A single aspartate stood out from the greasy helices at this site, a negative charge with a phenylalanine and a methionine for neighbours. It belonged to an NADH dehydrogenase from Verrucomicrobiota, and facing it was a 113-residue nanobody. Every structure and binding outcome here was computed, with nothing measured at the bench.

Target sequence: MQPLSNQTLEAIGKLVMQYPQPKSAIVPILHVLQKELWSINLDVLSFVSDMLSLPLLEVESVASFYPDFSRTQVARYDIRVCRSIACGMQESNRVAEILLHKLGCPAFGLPSADNNYSVDFCECLACCDQGPNVKINHAVFHKITPEKANAFVEYIKNEFLYNEPSS

Starting nanobody: DVQLQASGGGSVQAGGSLRLSCVASQNISNFYVLGWYRQVPGSQRERVALINIRHNPYAGSVEGRFTISRDNAKNSIYLQMNNLKPEDSAVYYCRASNPYSYWGQGTQVTVSS

Predicted complex (target, then binder):
């Protein structure tokens, strides 16, 4: 396992100084950490505990209120296509199939051979009027229609270095 | 990966001093948590001292007697231990965390009465 990037470290340092009550920084710091890490395990919680000078049990208790912190990724890019929102379920299914095939994933929920991609569904992204919606890790992308899916695949494969096809 | 090499342990009479050193294989300036821990056989590992962003917390049993420090130019962490007592006898481990922990191999400290 590798150390955190300098960008993530700077964000964490700013959060520690921004919150006069250390307890208030727990959740923001965990969100920043989760953007880079595949899971928030006991080692990560211990790091937060030590960095904030808080008891580990307190950090664990706060983290346990947020189910998202217990999620484990199976690929570098965890791609979720919103299916349950009234924004055209057939379009969302078509987008998901294109992404699955073009990214080389053998089935929904299973990673590509290089462990870079996994494609699956999610229920609600709270963006019904912006659909089809696709979430990649913690970023939400709107209006990813079947017509835009190939360009979106290329955007993903280039690690988001080019213009995203939505808005 | 980061490798930590601990040294400086040994035998000393009660009231004596030792300085522990821990050399990292890589730059440690980006590690926000650095520390020393100790363990006697059959007991849990005890946190002795940390450096974090804000301050250097110490275990109450060592407060005023031990000082943790770092030297980023030498990629090193130190523990200055003064007025040593027999109950300070343990294997001492250094740690660096960002966010996963890297541990030194340990160095034995033995304090005779």
């Amino acid at each position: 396992m590798q150390p955190l990037s300098n960008q993530t470290l700077e964000a964490i340092g700013k959060l520690v100084m921004q919150y006069p009550q250390p307890k208030s920084a727990i959740v923001p710091i965990l969100h920043v950490l989760q953007k880079e890490l595949w899971s928030i395990n006991l080692d990560v919680l211990s790091f937060v505990s030590d960095m904030l000078s808080l008891p580990l049990l307190e950090v664990e208790s706060v983290a346990s209120f947020y189910p998202d912190f217990s999620r484990t990724q199976v690929a570098r890019y965890d791609i979720r296509v919103c299916r349950s929102i009234a924004c055209g379920m057939q379009e969302s299914n078509r987008v998901a199939e294109i992404l699955l095939h073009k990214l080389g994933c053998p089935a929904f929920g299973l990673p590509s051979a290089d462990n870079n991609y996994s494609v699956d569904f999610c229920e609600c992204l709270a963006c019904c009027d912006q659909g089809p919606n696709v979430k990649i890790n913690h970023a939400v992308f709107h209006k990813i229609t079947p017509e835009k899916a190939n360009a979106f695949v290329e955007y993903i494969k280039n690690e988001f270095l080019y213009n995203e096809p939505s808005s | 990966d980061v490798q930590l090499q601990a040294s400086g342990g040994g035998s000393v009479q009660a009231g004596g001093s030792l300085r522990l050193s821990c050399v990292a294989s890589q730059n440690i300036s980006n590690f926000y948590v650095l520390g020393w821990y100790r363990q006697v056989p059959g007991s849990q590992r005890e946190r002795v001292a940390l450096i974090n962003i804000r301050h250097n917390p110490y275990a109450g049993s060592v407060e005023g007697r031990f000082t943790i420090s770092r030297d980023n130019a030498k990629n090193s962490i130190y523990l200055q231990m003064n007025n040593l007592k027999p109950e300070d006898s343990a294997v001492y481990y250094c740690r660096a965390s960002n966010p996963y922990s890297y541990w030194g191999q340990g160095t034995q400290v033995t304090v005779s009465s």

Residues are numbered straight along each chain, without an antibody scheme. The nanobody's Arg47 and Arg95 formed salt bridges to that aspartate, the target's Asp50, while its CDR loops spread over the surrounding helices and the N-terminal tail. Each candidate carried mutations in the nanobody and was compared with the best design so far, the reference.

The first candidate changed Tyr32 to Gly and Asn52 to Leu. In CDR1, Tyr32 hydrogen-bonded to the backbone of target Leu9 and lay against Leu9, Phe47 and Met51. In CDR2, Asn52 touched target Met51 and hydrogen-bonded to Ser53 and the Asp50 backbone. Here the mutations lowered predicted binding sharply. No reliable pose emerged, and losing either the ring or the amide could have been responsible.

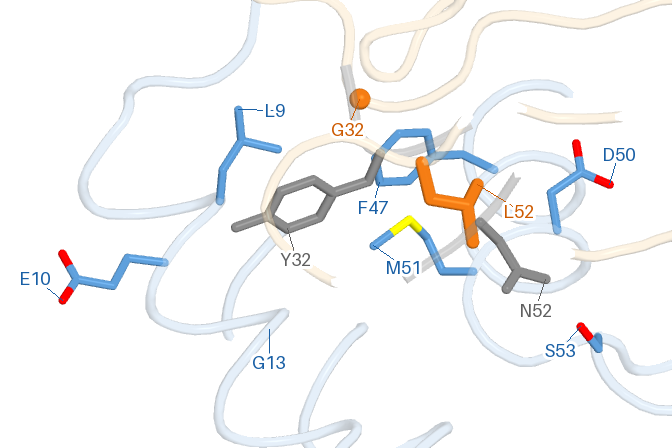
Tyr32 to Gly and Asn52 to Leu near target Leu9, Phe47, Asp50 and Ser53, with old side chains gray, new ones orange and target residues blue. Dashes in these pictures mark polar contacts in a single prediction; the text goes by what most predictions agree on, which may be fewer bonds.

Next came Val33 to Asn and Pro99 to Asn. Val33 rested on target Phe47, Asp50 and Met51, and Pro99, in CDR3, on Leu4 and Phe47. The change hurt predicted binding badly and left the docking uncertain. Both mutations put polar amides against mostly hydrophobic surface, probably a poor trade for the water they would have to shed.

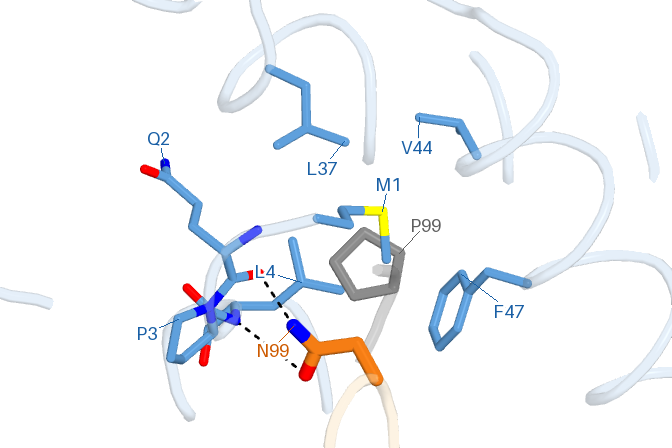
Pro99 to Asn beside target Leu4, Leu37, Val44 and Phe47.

Another candidate paired Arg95 to Ile with Tyr102 to Leu. Arg95 held its salt bridge to target Asp50, and Tyr102 hydrogen-bonded to the Met1 backbone. With these introduced, binding was expected to weaken greatly. The complex had no dependable pose, perhaps because neither hydrocarbon side chain could replace the polar link it removed.

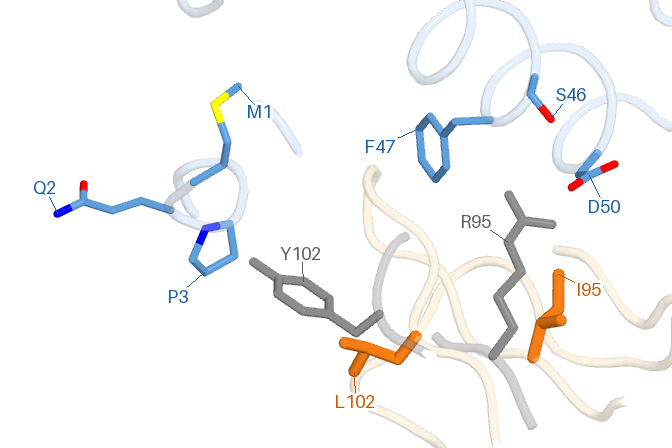
Arg95 to Ile and Tyr102 to Leu near target Met1 and Asp50.

Tyr32 to His then put a smaller, more polar ring at the position touching target Leu9, Phe47 and Met51. The thing to know about this mutation was that it greatly weakened the modelled interaction. With no credible pose from a single substitution, the starting design seemed to lean heavily on its tyrosine.

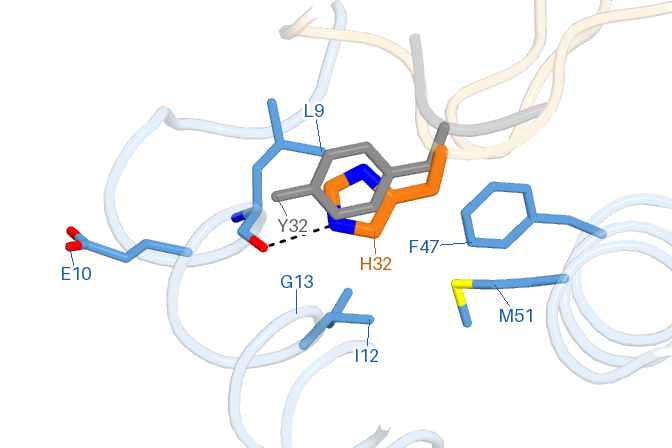
Tyr32 to His among target Leu9, Ile12, Phe47 and Met51.

Asn30 to Arg arrived together with Pro99 to Leu. Asn30 hydrogen-bonded to target Asn6 and touched Leu9, while Pro99 met Leu4 and Phe47. Here the pair raised predicted binding substantially, and both entered the reference. Arg30 found no consistent partner, but Leu99 reached target Met1, Leu37 and Val44 as well as the proline's old neighbours. Elsewhere, the binder's Tyr32 gained Gly13, and its Tyr100 let go of Asp43 and Val44. Fuller packing of a hydrophobic pocket was the likely explanation, although this candidate could not separate the mutations.

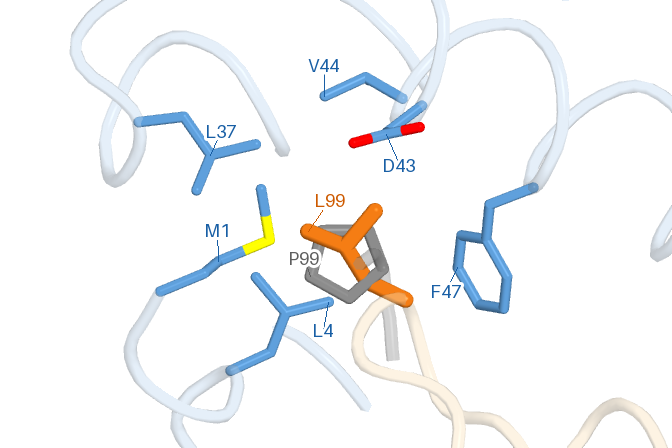
Pro99 to Leu among target Met1, Leu4, Leu37, Val44 and Phe47.

Leu99 to Thr altered the side chain now spanning that pocket from target Met1 to Phe47. The change was very damaging to predicted binding. Threonine kept only Leu4 and Phe47, just as proline had, which suggested that the leucine's longer hydrophobic reach mattered.

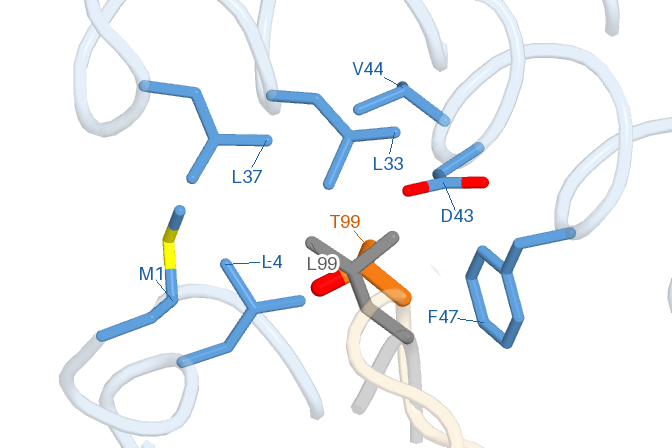
Leu99 to Thr near target Leu4, Leu37, Val44 and Phe47.

Asn52 to Tyr replaced the amide bonded to target Ser53 and the Asp50 backbone. Once it was introduced, predicted binding fell steeply. No convincing pose remained. A bulky ring probably could not fit where the short amide made its hydrogen bonds.

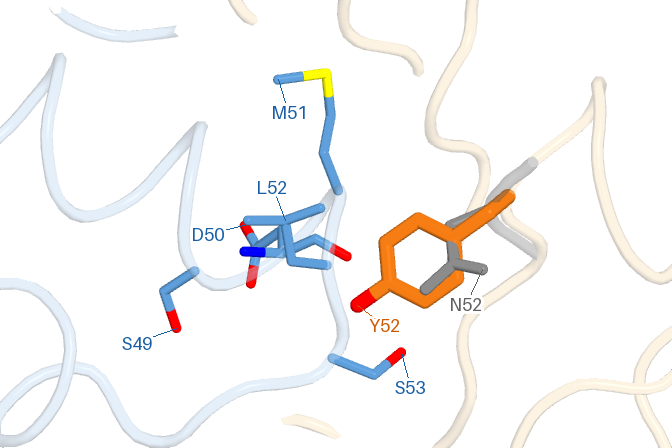
Asn52 to Tyr laid onto the reference pose, beside target Asp50, Met51 and Ser53.

The following candidate combined Tyr32 to Ile with Ile53 to Asn. Tyr32 lay along target Leu9, Ile12, Gly13 and Met51, and Ile53 covered Val16 and Met17. What stood out was a much weaker predicted interaction, with no trustworthy pose. The loss of the tyrosine's backbone bond, the new amide on a greasy patch, or both may have been at fault.

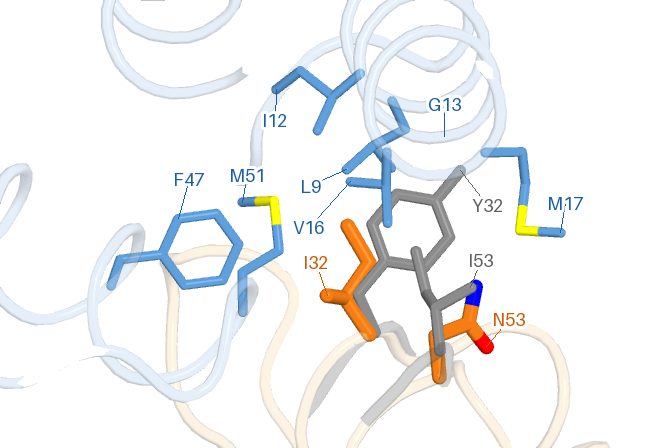
Tyr32 to Ile and Ile53 to Asn near target Leu9, Ile12, Val16 and Met17.

Arg54 to Leu changed a CDR2 residue that touched target Val16 and hydrogen-bonded to the backbones of Val16, Tyr19 and Pro20. Here the mutation raised predicted binding, and it joined the reference. Leucine gave up those bonds but nestled against target Val16, Pro22 and Leu52. Covering that nonpolar patch was apparently worth more than hydrogen bonds from a flexible, charged side chain.

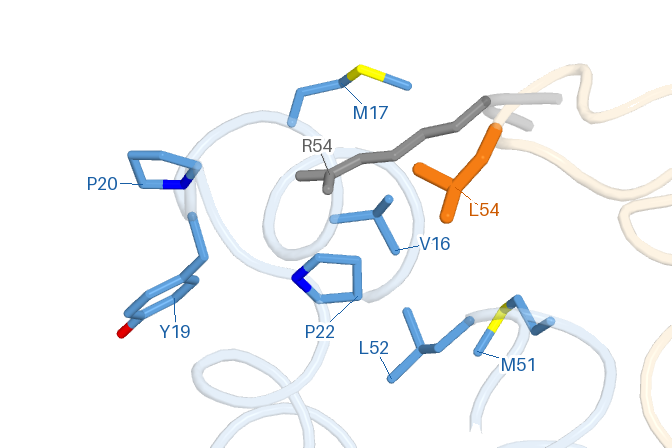
Arg54 to Leu near target Val16, Tyr19, Pro20, Pro22 and Leu52.

Pro57 to Glu was tried with Tyr100 to Val. Pro57 had no regular partner, and Tyr100 touched only target Met1. The change was about neutral for predicted binding and was not kept. Glu57 gained a hydrogen bond to target Ser53, Val100 stayed on Met1, and the binder's Leu99 picked up Asp43. A new bond at the rim may have offered little over a bond to water.

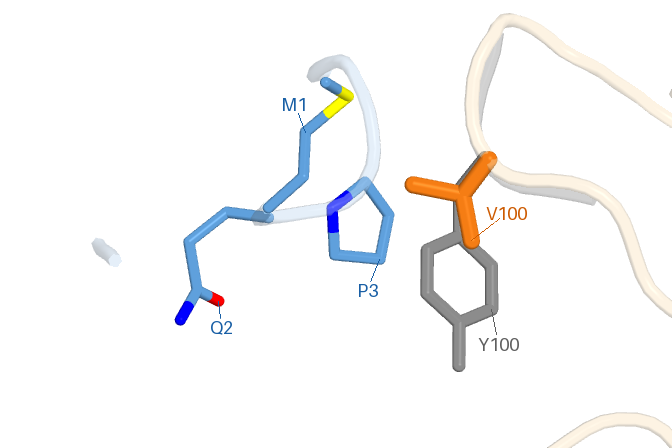
Tyr100 to Val beside target Met1, Gln2 and Pro3.

Tyr32 to His returned alongside Leu54 to Ile, altering the ring between target Leu9 and Met51 and the leucine on Val16, Pro22 and Leu52. With both introduced, binding was expected to be far weaker. The pose became unreliable. Histidine was the natural suspect given its earlier showing, but this pairing could not prove it.

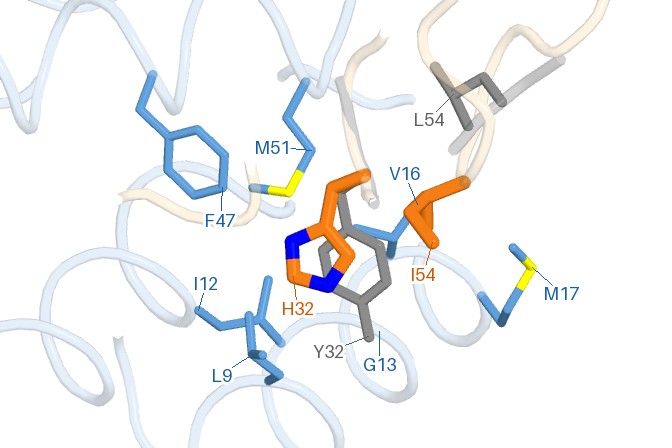
Tyr32 to His and Leu54 to Ile laid onto the reference pose, near target Leu9, Val16, Phe47 and Met51.

Arg95 to Lys and Asn98 to Ile changed the CDR3 residues contacting target Asp50 and Leu9, respectively. The main finding was a greatly weakened predicted interaction. Lysine kept the salt bridge, but Ile98 sat on target Pro3 and the nanobody shifted. Its Tyr32 lost Ile12, Gly13 and the bond to the Leu9 backbone. New hydrogen bonds from the framework apparently did not compensate, and which mutation moved the pose was unclear.

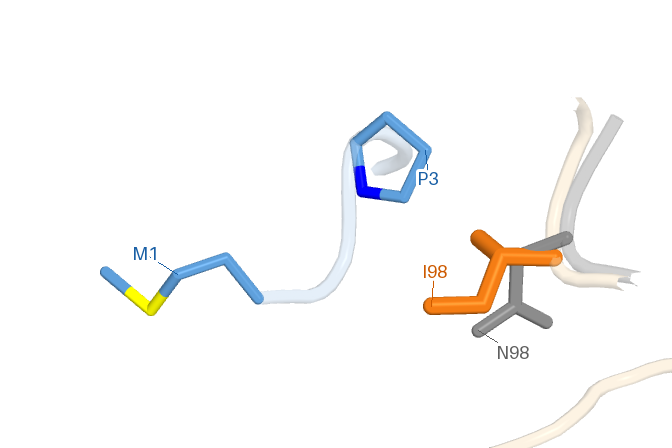
Asn98 to Ile near target Met1 and Pro3, with the old binder laid onto the new pose.

Tyr32 to His was then made alone in the current reference, where the tyrosine contacted target Leu9, Ile12, Gly13, Phe47 and Met51. Here it lowered predicted binding, though less severely than in the starting design. Histidine held the backbone bond and most of the packing but missed Gly13. The smaller ring probably filled the space less well, while the improved contacts elsewhere may have preserved the pose.

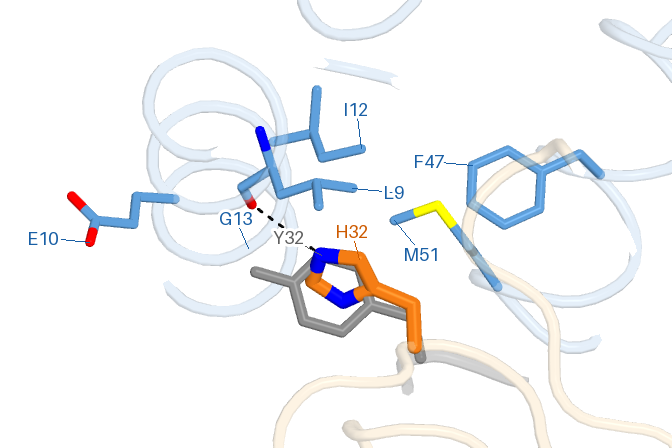
Tyr32 to His among target Leu9, Ile12, Gly13, Phe47 and Met51.

Asn52 to Phe replaced an amide now bonded to target Ser53 and the backbones of both Asp50 and Met51. The change hurt predicted binding severely, leaving no reliable pose. As with tyrosine and leucine at this position, the likely problem was a larger side chain unable to reproduce those bonds.

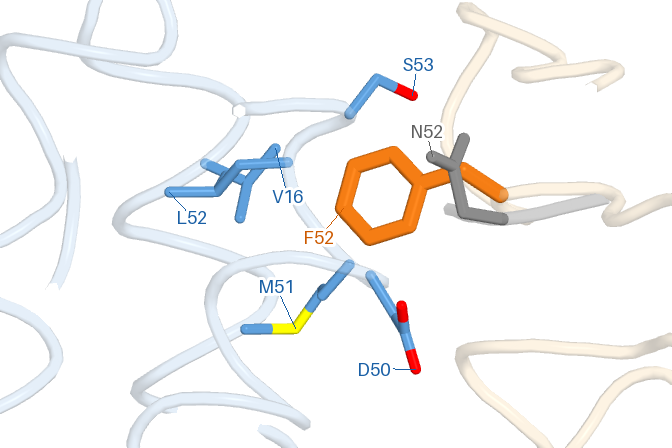
Asn52 to Phe laid onto the reference pose, beside target Asp50, Met51 and Ser53.

Tyr32 to Arg was coupled with Leu50 to Asn. The tyrosine bridged target Leu9 and Met51, and the binder's Leu50 leaned on the target's Asp50. When these were introduced, predicted binding weakened. Arg32 kept the Leu9 backbone bond but lost Ile12. Asn50 hydrogen-bonded to target Asp50, while the binder's Asn52 lost its bond to that residue's backbone. Poorer packing or this exchange of bonds could have explained the decline.

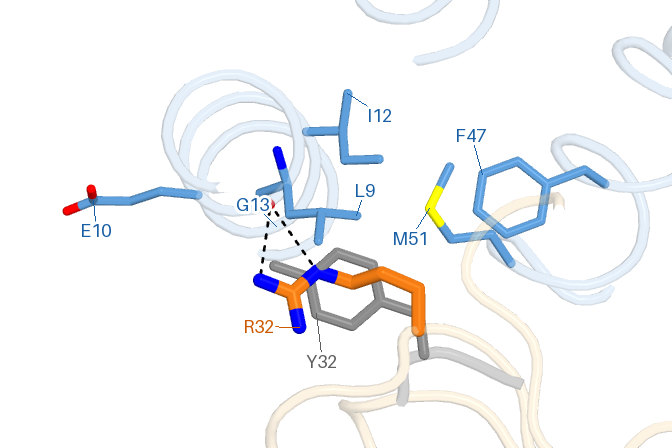
Tyr32 to Arg among target Leu9, Ile12, Gly13, Phe47 and Met51.

Tyr100 to Val, on its own, shortened the side chain resting on target Met1. The thing to know was that it left the predicted interaction essentially alone. Valine made the same contact, so the ring seemed dispensable, but the reference retained it.

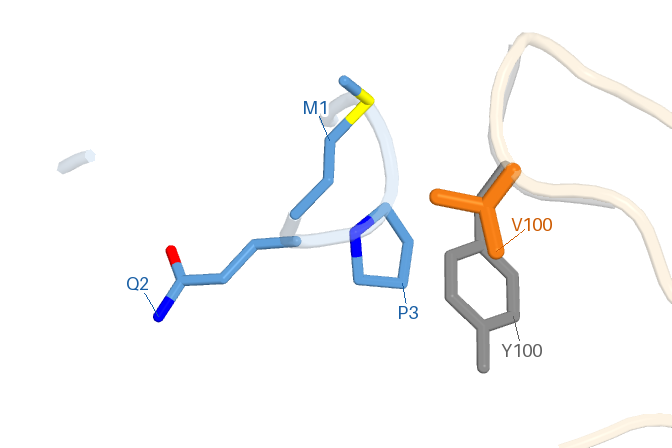
Tyr100 to Val next to target Met1, Gln2 and Pro3.

Tyr32 to Leu offered a purely hydrophobic side chain in place of the ring bonded to target Leu9. Here predicted binding dropped. Leucine still touched Ile12, Phe47 and Met51 but lost Gly13 and Leu9, hydrogen bond included. Greasiness alone did not appear to be enough.

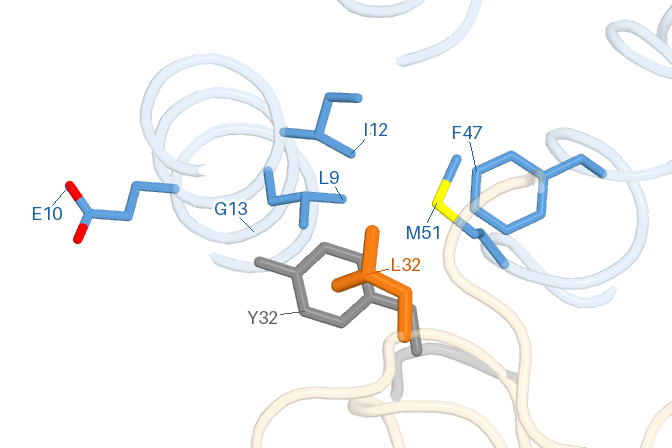
Tyr32 to Leu among target Leu9, Ile12, Gly13, Phe47 and Met51.

Leu54 to Ile moved the branch point of the side chain covering target Val16, Pro22 and Leu52. The change was roughly neutral for predicted binding, and leucine stayed. Isoleucine lost Val16 but held the rest, suggesting a patch tolerant of either shape. That also pointed to histidine as the main liability in their earlier pairing.

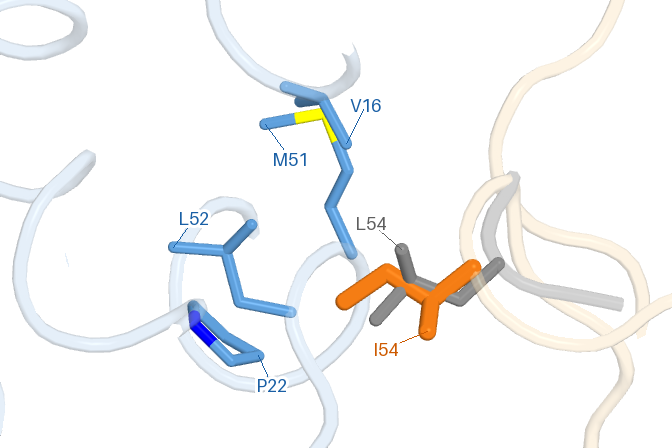
Leu54 to Ile near target Val16, Pro22 and Leu52.

The best design overall carried Asn30 to Arg, Arg54 to Leu and Pro99 to Leu. It had a confidently modelled interface and was predicted to bind far better than the start.

Final nanobody: DVQLQASGGGSVQAGGSLRLSCVASQNISRFYVLGWYRQVPGSQRERVALINILHNPYAGSVEGRFTISRDNAKNSIYLQMNNLKPEDSAVYYCRASNLYSYWGQGTQVTVSS

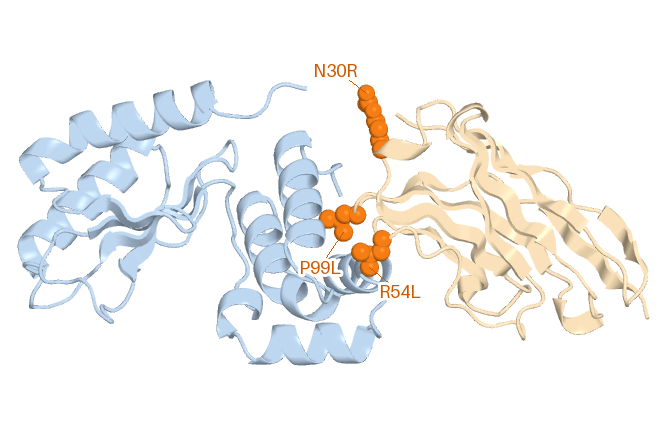
The final complex, with the target pale blue, the binder pale orange and the side chains changed from the start as orange spheres.

For this target, the predictions favored hydrophobic side chains with enough reach: leucine at binder position 99 for the pocket of target Met1, Leu4, Leu37, Val44 and Phe47, and leucine or isoleucine at 54 for the patch around Pro22. They favored tyrosine at binder position 32, combining broad packing with a bond to the target's Leu9 backbone, and a compact asparagine at 52 for the backbone beside target Ser53. The binder's nonpolar Val33 and Ile53 and its arginines on target Asp50 also looked worth keeping, though Arg47 was never varied and the others changed only in pairs. Binder position 100 was forgiving. The mutations to avoid were those that replaced Tyr32, put bulk at 52 or left a short polar side chain at 99.